# Reshaping a minibinder's interface with an SCP2 domain

The starting design is an 84-residue helical minibinder that rests its third and fourth helices against an SCP2 domain-containing protein from Chloroflexota.

Target sequence: MADIVPYLERIRAHFELPETREAFRGFARTIQFIITDLRRNFVLSIAQDGSATLTEETLPQPDITFTTSSDTLAGILDGTVNPQLALITRKLKVSGKMEDLAKLQKLF

Starting binder sequence: MSKTVREADELLDELLAKAARGEKVDEKEVRRRASKIVKEAKKEGVLLLVAMAVGKYAMAVGDNSEEMQKVFDIWLEEFKKVLQ

Folding the sequences together gives this model.
Amino acid sequence: MADIVPYLERIRAHFELPETREAFRGFARTIQFIITDLRRNFVLSIAQDGSATLTEETLPQPDITFTTSSDTLAGILDGTVNPQLALITRKLKVSGKMEDLAKLQKLF
Amino acid sequence: MSKTVREADELLDELLAKAARGEKVDEKEVRRRASKIVKEAKKEGVLLLVAMAVGKYAMAVGDNSEEMQKVFDIWLEEFKKVLQ
């Protein structure tokens, strides 16, 4: 099991960069991470101004959901797990509109 | 969004609709189309997005369709061929 909070915080902190904030301006979305082995859910909330906040909570209708284990997510973010293989082997599950997912691909 | 990614999404939606109507999967045709799409996606650098499309439908379907499980298994095989 990986301590996933530092990994999710890295994603959130990336939105402090001016170029990231400008790229996501107008992209107000909620991204839920369901971490199955830890039984913990997190939400990255991207605001209209392109800033982001991270909370430990469960939303009934997030815009985007990633469902995975702590080790899989950590491995993807460390570059030791291939995200294409994780998706097609169902180690990483995703829901959301394809245009929204296309916007997020650079976070992996 | 690239034409290849849209083609993948549209094919998966089409197959889901057919499975929902009780139609059998034509495994040879699914493999032919998936192989072409996966190869094109690798060349275009959009393989991750195609993988996301497959994962999206796999999550939505869950275990509720034996025909769609055949579809997802075929896609898995074709992805493995281009990732080796």
């Amino acid at each position: 099991m990986a301590d996933i909070v530092p990994y999710l915080e890295r994603i959130r902190a990336h939105f402090e960069l001016p170029e990231t904030r400008e790229a996501f301006r107008g992209f107000a979305r909620t991204i839920q991470f369901i971490i199955t082995d830890l039984r913990r859910n997190f939400v990255l909330s991207i605001a209209q101004d392109g800033s982001a906040t991270l909370t430990e909570e469960t939303l009934p209708q997030p815009d985007i959901t990633f469902t995975t284990s702590s080790d899989t997510l950590a491995g993807i973010l460390d570059g030791t797990v291939n995200p294409q293989l994780a998706l097609i082997t169902r180690k990483l599950k995703v829901s959301g509109k394809m245009e929204d997912l296309a916007k997020l691909q650079k976070l992996f | 969004m690239s034409k290849t990614v849209r083609e993948a999404d549209e094919l998966l939606d089409e197959l889901l609709a057919k499975a929902a109507r009780g139609e059998k999967v034509d495994e040879k045709e699914v493999r032919r189309r998936a192989s072409k799409i996966v190869k094109e996606a690798k060349k275009e650098g959009v393989l991750l997005l195609v993988a996301m499309a497959v994962g999206k439908y796999a999550m939505a379907v869950g275990d509720n369709s034996e025909e769609m499980q055949k579809v997802f298994d075929i896609w898995l095989e074709e992805f493995k061929k281009v990732l080796q």

Binder helix 3 covers a largely hydrophobic surface around target Leu87, Met98 and Leu101, and reaches the strand carrying target Val94. Helix 4 meets target Leu85, Ile88, Thr89 and Arg90. Throughout, residues belong to the binder unless marked as the target's. All structures and changes in binding are computed predictions, not measurements.

## The contact faces of helices 3 and 4

Substituting leucine 48 to isoleucine and lysine 56 to alanine reduces predicted affinity. Ile48 keeps target Pro83 and Gln84 and adds target Leu87 and Gln105, but Ala56 loses lysine's contact with target Met98, and Ala53 loses it too. Uncovering that methionine may outweigh the gains.

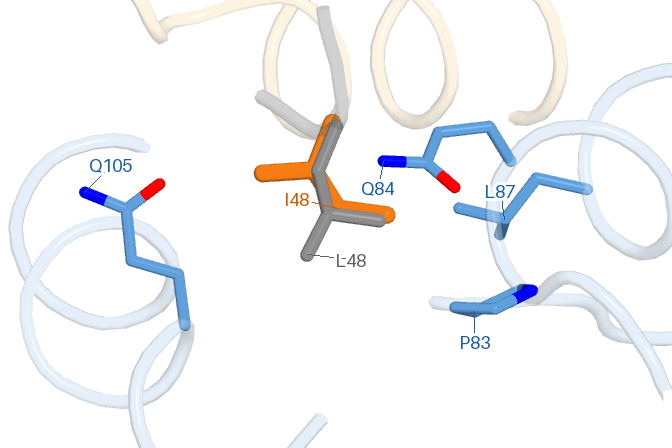
Leucine 48 to isoleucine, with the old side chain gray, the new one orange, and target Pro83, Gln84, Leu87 and Gln105 blue. Here and below, any dashes link polar atoms that lie close in one sampled model; the text follows the consensus of the predictions, so the two can differ.

Binding-wise, the variant with valine 5 to glutamate and phenylalanine 79 to aspartate is predicted to be severely impaired. Val5 only grazes target Met98, whereas Phe79 lies against target Ile88. The variant has no reliable placement, plausibly because a small, charged group replaces a ring covering hydrophobic surface.

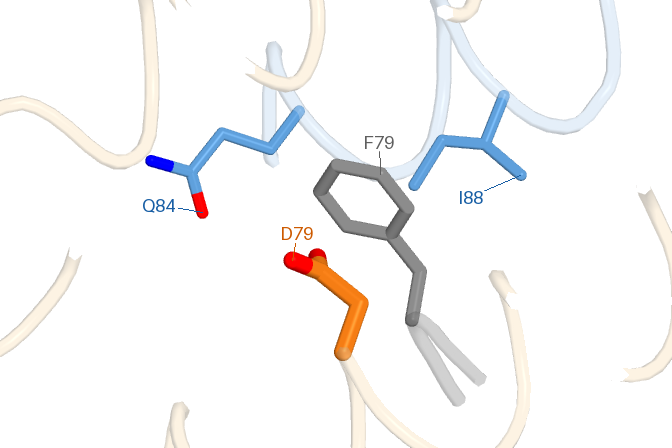
Phenylalanine 79 to aspartate, beside target Gln84 and Ile88.

If leucine 49 to histidine and alanine 51 to methionine go ahead, the running best is expected to remain the better binder. His49 gives up leucine's contacts with target Ala102 and Gln105, while position 51 moves from target Gln84 and Leu87 to target Leu85. The binder sits differently, perhaps because methionine cannot fit where alanine does.

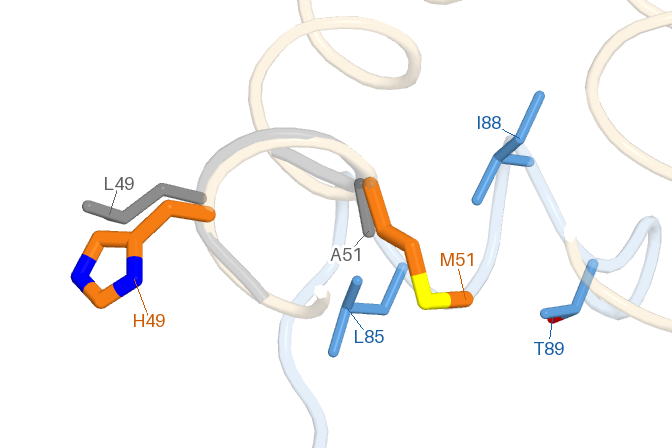
Alanine 51 to methionine and leucine 49 to histidine, with target Leu85, Ile88 and Thr89 and the old binder overlaid on the new pose.

Changing leucine 48 to phenylalanine and lysine 56 to glutamate lowers modelled affinity. Phe48 trades target Gln84 for target Leu87 and Gln105. Glu56 only brushes target Val94, and both it and Ala53 lose target Met98. This echoes the alanine variant and suggests that position 56 needs reach.

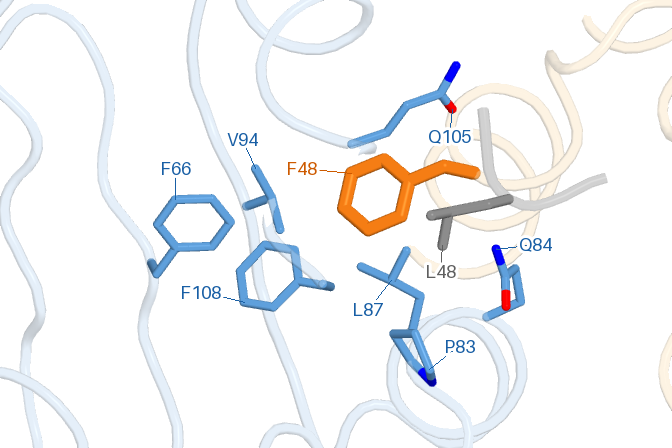
Leucine 48 to phenylalanine, among target Pro83, Gln84, Leu87 and Gln105.

In computed binding, the variant with valine 54 to isoleucine and lysine 56 to arginine is greatly improved. Val54 has no lasting contact, but isoleucine's extra carbon reaches target Ile88. Arg56 retains target Met98, adds target Val94 and Leu101, and hydrogen-bonds to the backbone of target Gly96. Arginine's broad, flat tip suits both packing and hydrogen bonding, though either mutation could drive the gain. This variant becomes the running best.

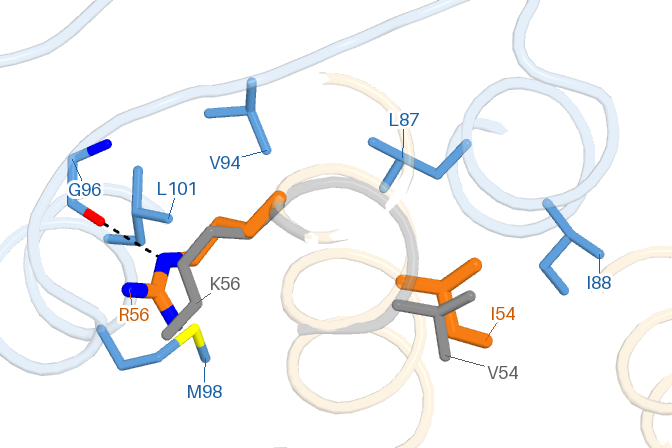
Lysine 56 to arginine and valine 54 to isoleucine, with target Ile88, Val94, Gly96, Met98 and Leu101.

## The middle of helix 3

If alanine 51 to asparagine and glycine 55 to methionine go ahead, the running best is predicted to be much the better binder. Ala51 nestles against target Gln84 and Leu87, and Gly55 shares a backbone hydrogen bond with target Val94. No dependable complex emerges after mutation, suggesting that this close approach leaves little room for larger side chains.

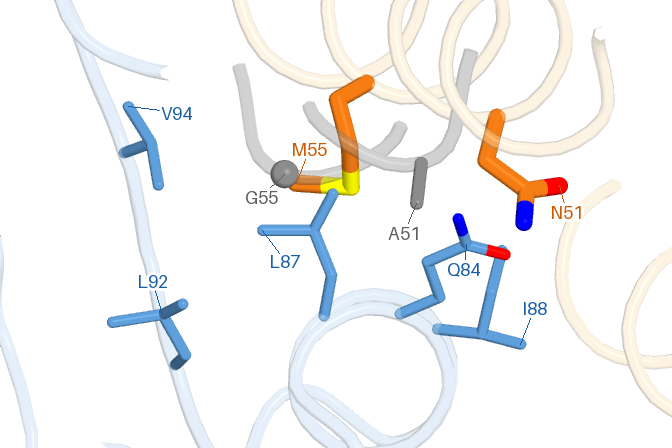
Alanine 51 to asparagine and glycine 55 to methionine, near target Gln84, Leu87 and Val94.

Substituting leucine 49 to methionine and alanine 58 to tryptophan sharply reduces predicted affinity. Both positions keep their partners, with Met49 adding target Leu101 and Trp58 adding target Ile88. However, Ile54 loses target Ile88, Arg56 loses target Val94, and Phe72 loses target Arg90. The bulky tryptophan may displace better packing than it supplies.

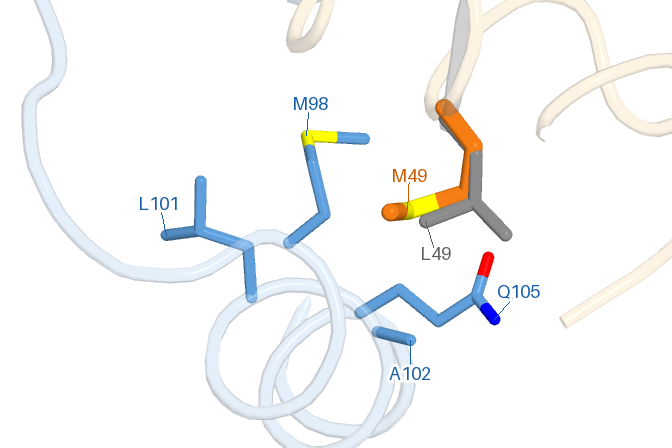
Leucine 49 to methionine, with target Met98, Leu101, Ala102 and Gln105.

Binding-wise, the variant with methionine 52 to isoleucine and isoleucine 54 to glutamate is modelled as heavily impaired. Beforehand, Met52 reaches target Leu101 and Phe108, and Ile54 covers target Ile88. Afterward, the binder's position is uncertain. Branched isoleucine may lack methionine's flexible reach, and glutamate is costly to bury against hydrocarbon.

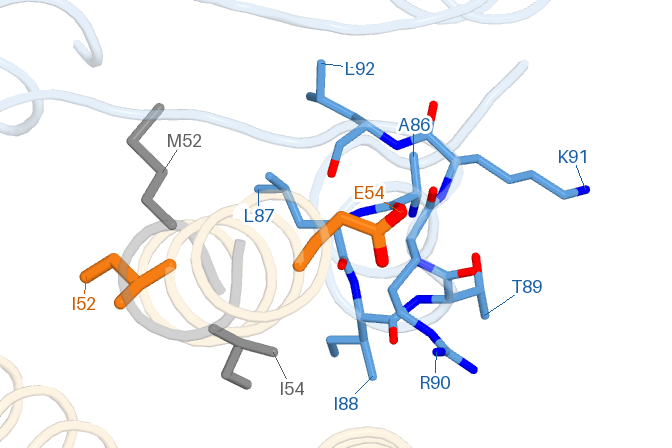
Methionine 52 to isoleucine and isoleucine 54 to glutamate, overlaid on the earlier pose near target Leu87, Ile88 and Arg90.

## The rim around target Arg90

If valine 5 to methionine and asparagine 64 to tryptophan go ahead, the running best will be roughly matched in predicted binding. Position 5 still only skims target Met98. Trp64 leans on target Arg90 where asparagine makes a hydrogen bond, and gains and losses elsewhere appear to cancel. Neither mutation is kept.

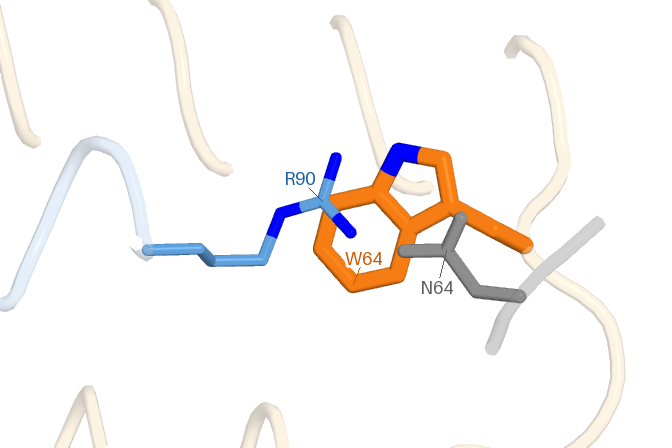
Asparagine 64 to tryptophan, beside target Arg90.

Changing arginine 56 to lysine and glutamine 69 to glutamate reduces computed affinity. Glu69 turns a hydrogen bond with target Arg90 into a salt bridge, but Lys56 keeps only target Met98, losing arginine's wider packing and its bond to target Gly96. This points to a contribution from arginine, although a cost from glutamate cannot be excluded.

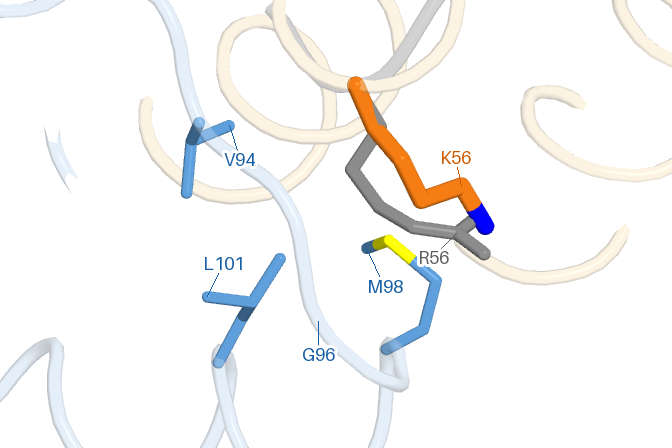
Arginine 56 to lysine, with target Val94, Gly96, Met98 and Leu101.

## The patch around target Gln84 and Ile88

In predicted binding, the variant with leucine 48 to threonine and leucine 49 to glutamine is strongly impaired. Thr48 hydrogen-bonds to target Gln84 but leaves target Pro83, while Gln49 keeps target Gln105 but leaves target Ala102. The new bond probably cannot repay the lost hydrophobic burial.

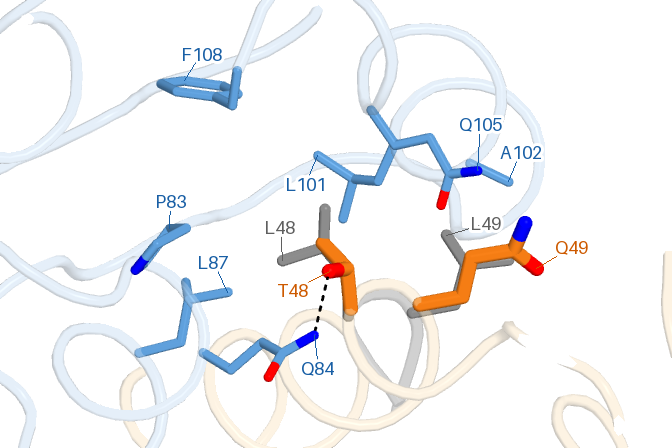
Leucine 48 to threonine and leucine 49 to glutamine, with target Pro83, Gln84, Ala102 and Gln105.

If alanine 51 to tyrosine and isoleucine 54 to lysine go ahead, the running best is expected to bind far better than the variant. Ala51's fit against target Gln84 and Leu87, and Ile54's against target Ile88, give way to an arrangement too uncertain to interpret. Crowding by the ring and burial of lysine's charge are both plausible causes.

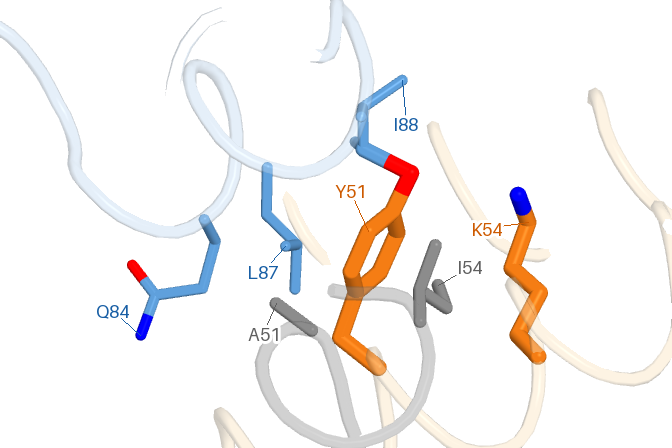
Alanine 51 to tyrosine and isoleucine 54 to lysine, near target Gln84, Leu87 and Ile88.

Substituting leucine 48 to asparagine and alanine 58 to glutamine greatly reduces modelled affinity. Asn48 hydrogen-bonds to target Gln84 but loses target Pro83. Gln58 stays against target Arg90 and bonds to the backbone of target Ile88, while Gln69 and Phe72 let go of that arginine. Again, added hydrogen bonds seem a poor exchange for established packing.

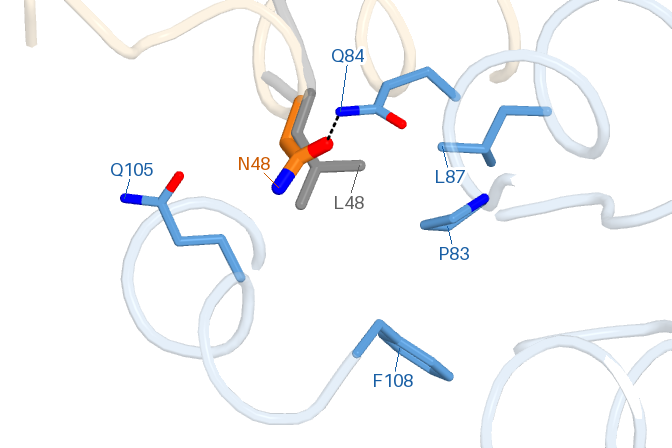
Leucine 48 to asparagine, among target Pro83, Gln84, Leu87 and Gln105.

## The target strand and the flanks of helix 3

Binding-wise, the variant with leucine 15 to valine and methionine 59 to glutamine is predicted to be improved. Position 15 has no persistent target contact in either form. Met59 lies along target Lys93, Val94 and Ser95, whereas Gln59 keeps the lysine contact and hydrogen-bonds to the valine's backbone. An amide suits an exposed strand edge, making this the likelier cause, though it is not tested alone. Both mutations enter the running best.

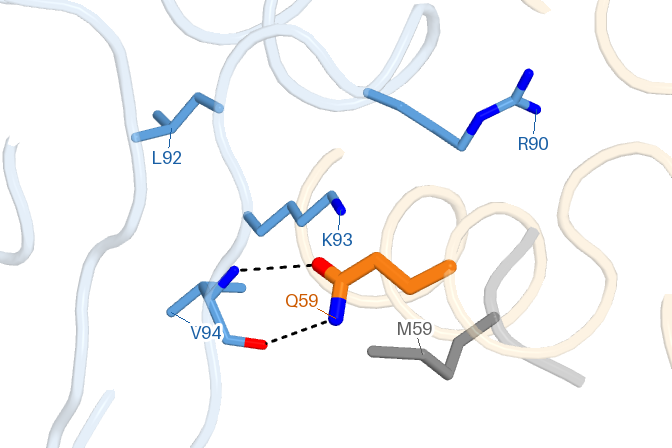
Methionine 59 to glutamine, with target Arg90, Leu92, Lys93 and Val94 and the old binder overlaid on the new pose.

If leucine 47 to threonine and arginine 56 to valine go ahead, the running best will remain the better predicted binder. Thr47 converts a glancing contact with target Gln84 into a hydrogen bond. Val56, however, scarcely reaches target Met98, on which arginine rests, and Met52 loses target Val94. A short side chain again seems ill suited to position 56.

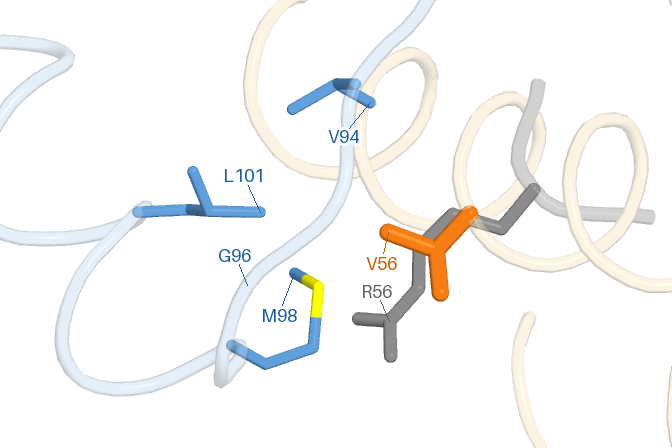
Arginine 56 to valine, with target Val94, Gly96, Met98 and Leu101.

Changing valine 46 to histidine and isoleucine 54 to leucine steeply reduces predicted affinity. His46 loses valine's faint contact with target Gln105, while Leu54 still meets target Ile88. Elsewhere, Leu49, Ala53 and Arg56 gain contacts, but Met52 loses target Val94 and Leu76 loses target Leu85 and Thr89. These shifts do not clearly explain so large a drop.

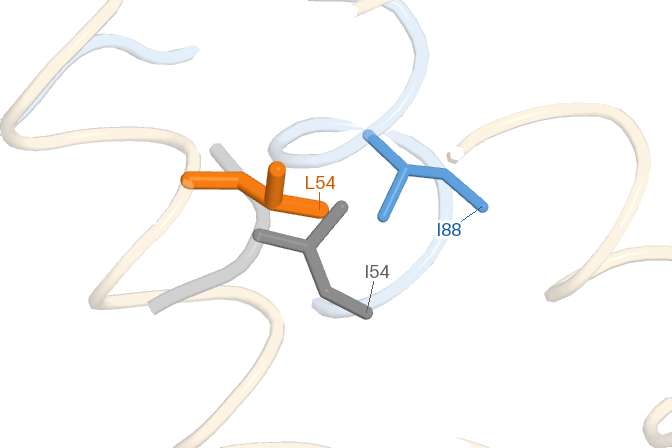
Isoleucine 54 to leucine, against target Ile88.

## The whole interface

The best design overall carries leucine 15 to valine, valine 54 to isoleucine, lysine 56 to arginine and methionine 59 to glutamine. Its interface is confidently modelled, and it is predicted to bind far better than the start.

Final binder sequence: MSKTVREADELLDEVLAKAARGEKVDEKEVRRRASKIVKEAKKEGVLLLVAMAIGRYAQAVGDNSEEMQKVFDIWLEEFKKVLQ

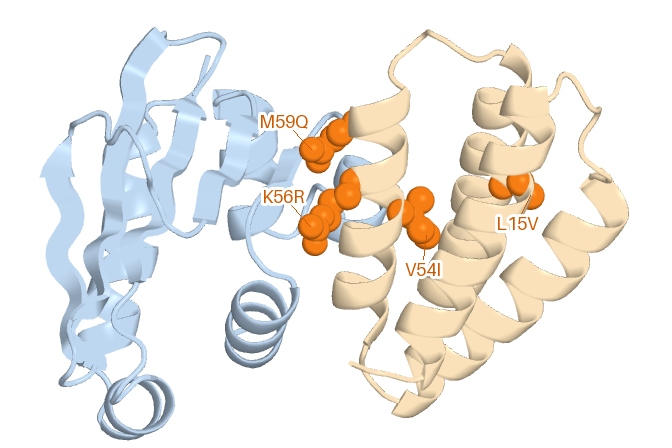
The final complex, with the target pale blue, the binder pale orange, and side chains that differ from the start as orange spheres.

The predictions favor a hydrophobic core on helix 3, with Leu48 against target Pro83 and Phe108, Leu49 against target Met98 and Ala102, Met52 against target Leu87 and Leu101, and Ile54 against target Ile88. On helix 4, Leu76, Phe79 and Leu83 extend this cover over target Leu85 and Ile88. Small residues appear to suit positions 51, 55 and 58.

Toward the edge, the predictions favor polar side chains with reach: arginine at 56 over target Met98, glutamine at 59 bonding to the backbone of target Val94, and a partner for target Arg90, which Asp63 supplies through a salt bridge.

They disfavor polar replacements at 48 and 49, charge at 54 or 79, bulk at 51, 55 or 58, and short side chains at 56. Even leucine at 54 warrants caution. Because every variant pairs two mutations, these preferences remain inferences, best supported where different pairings agree.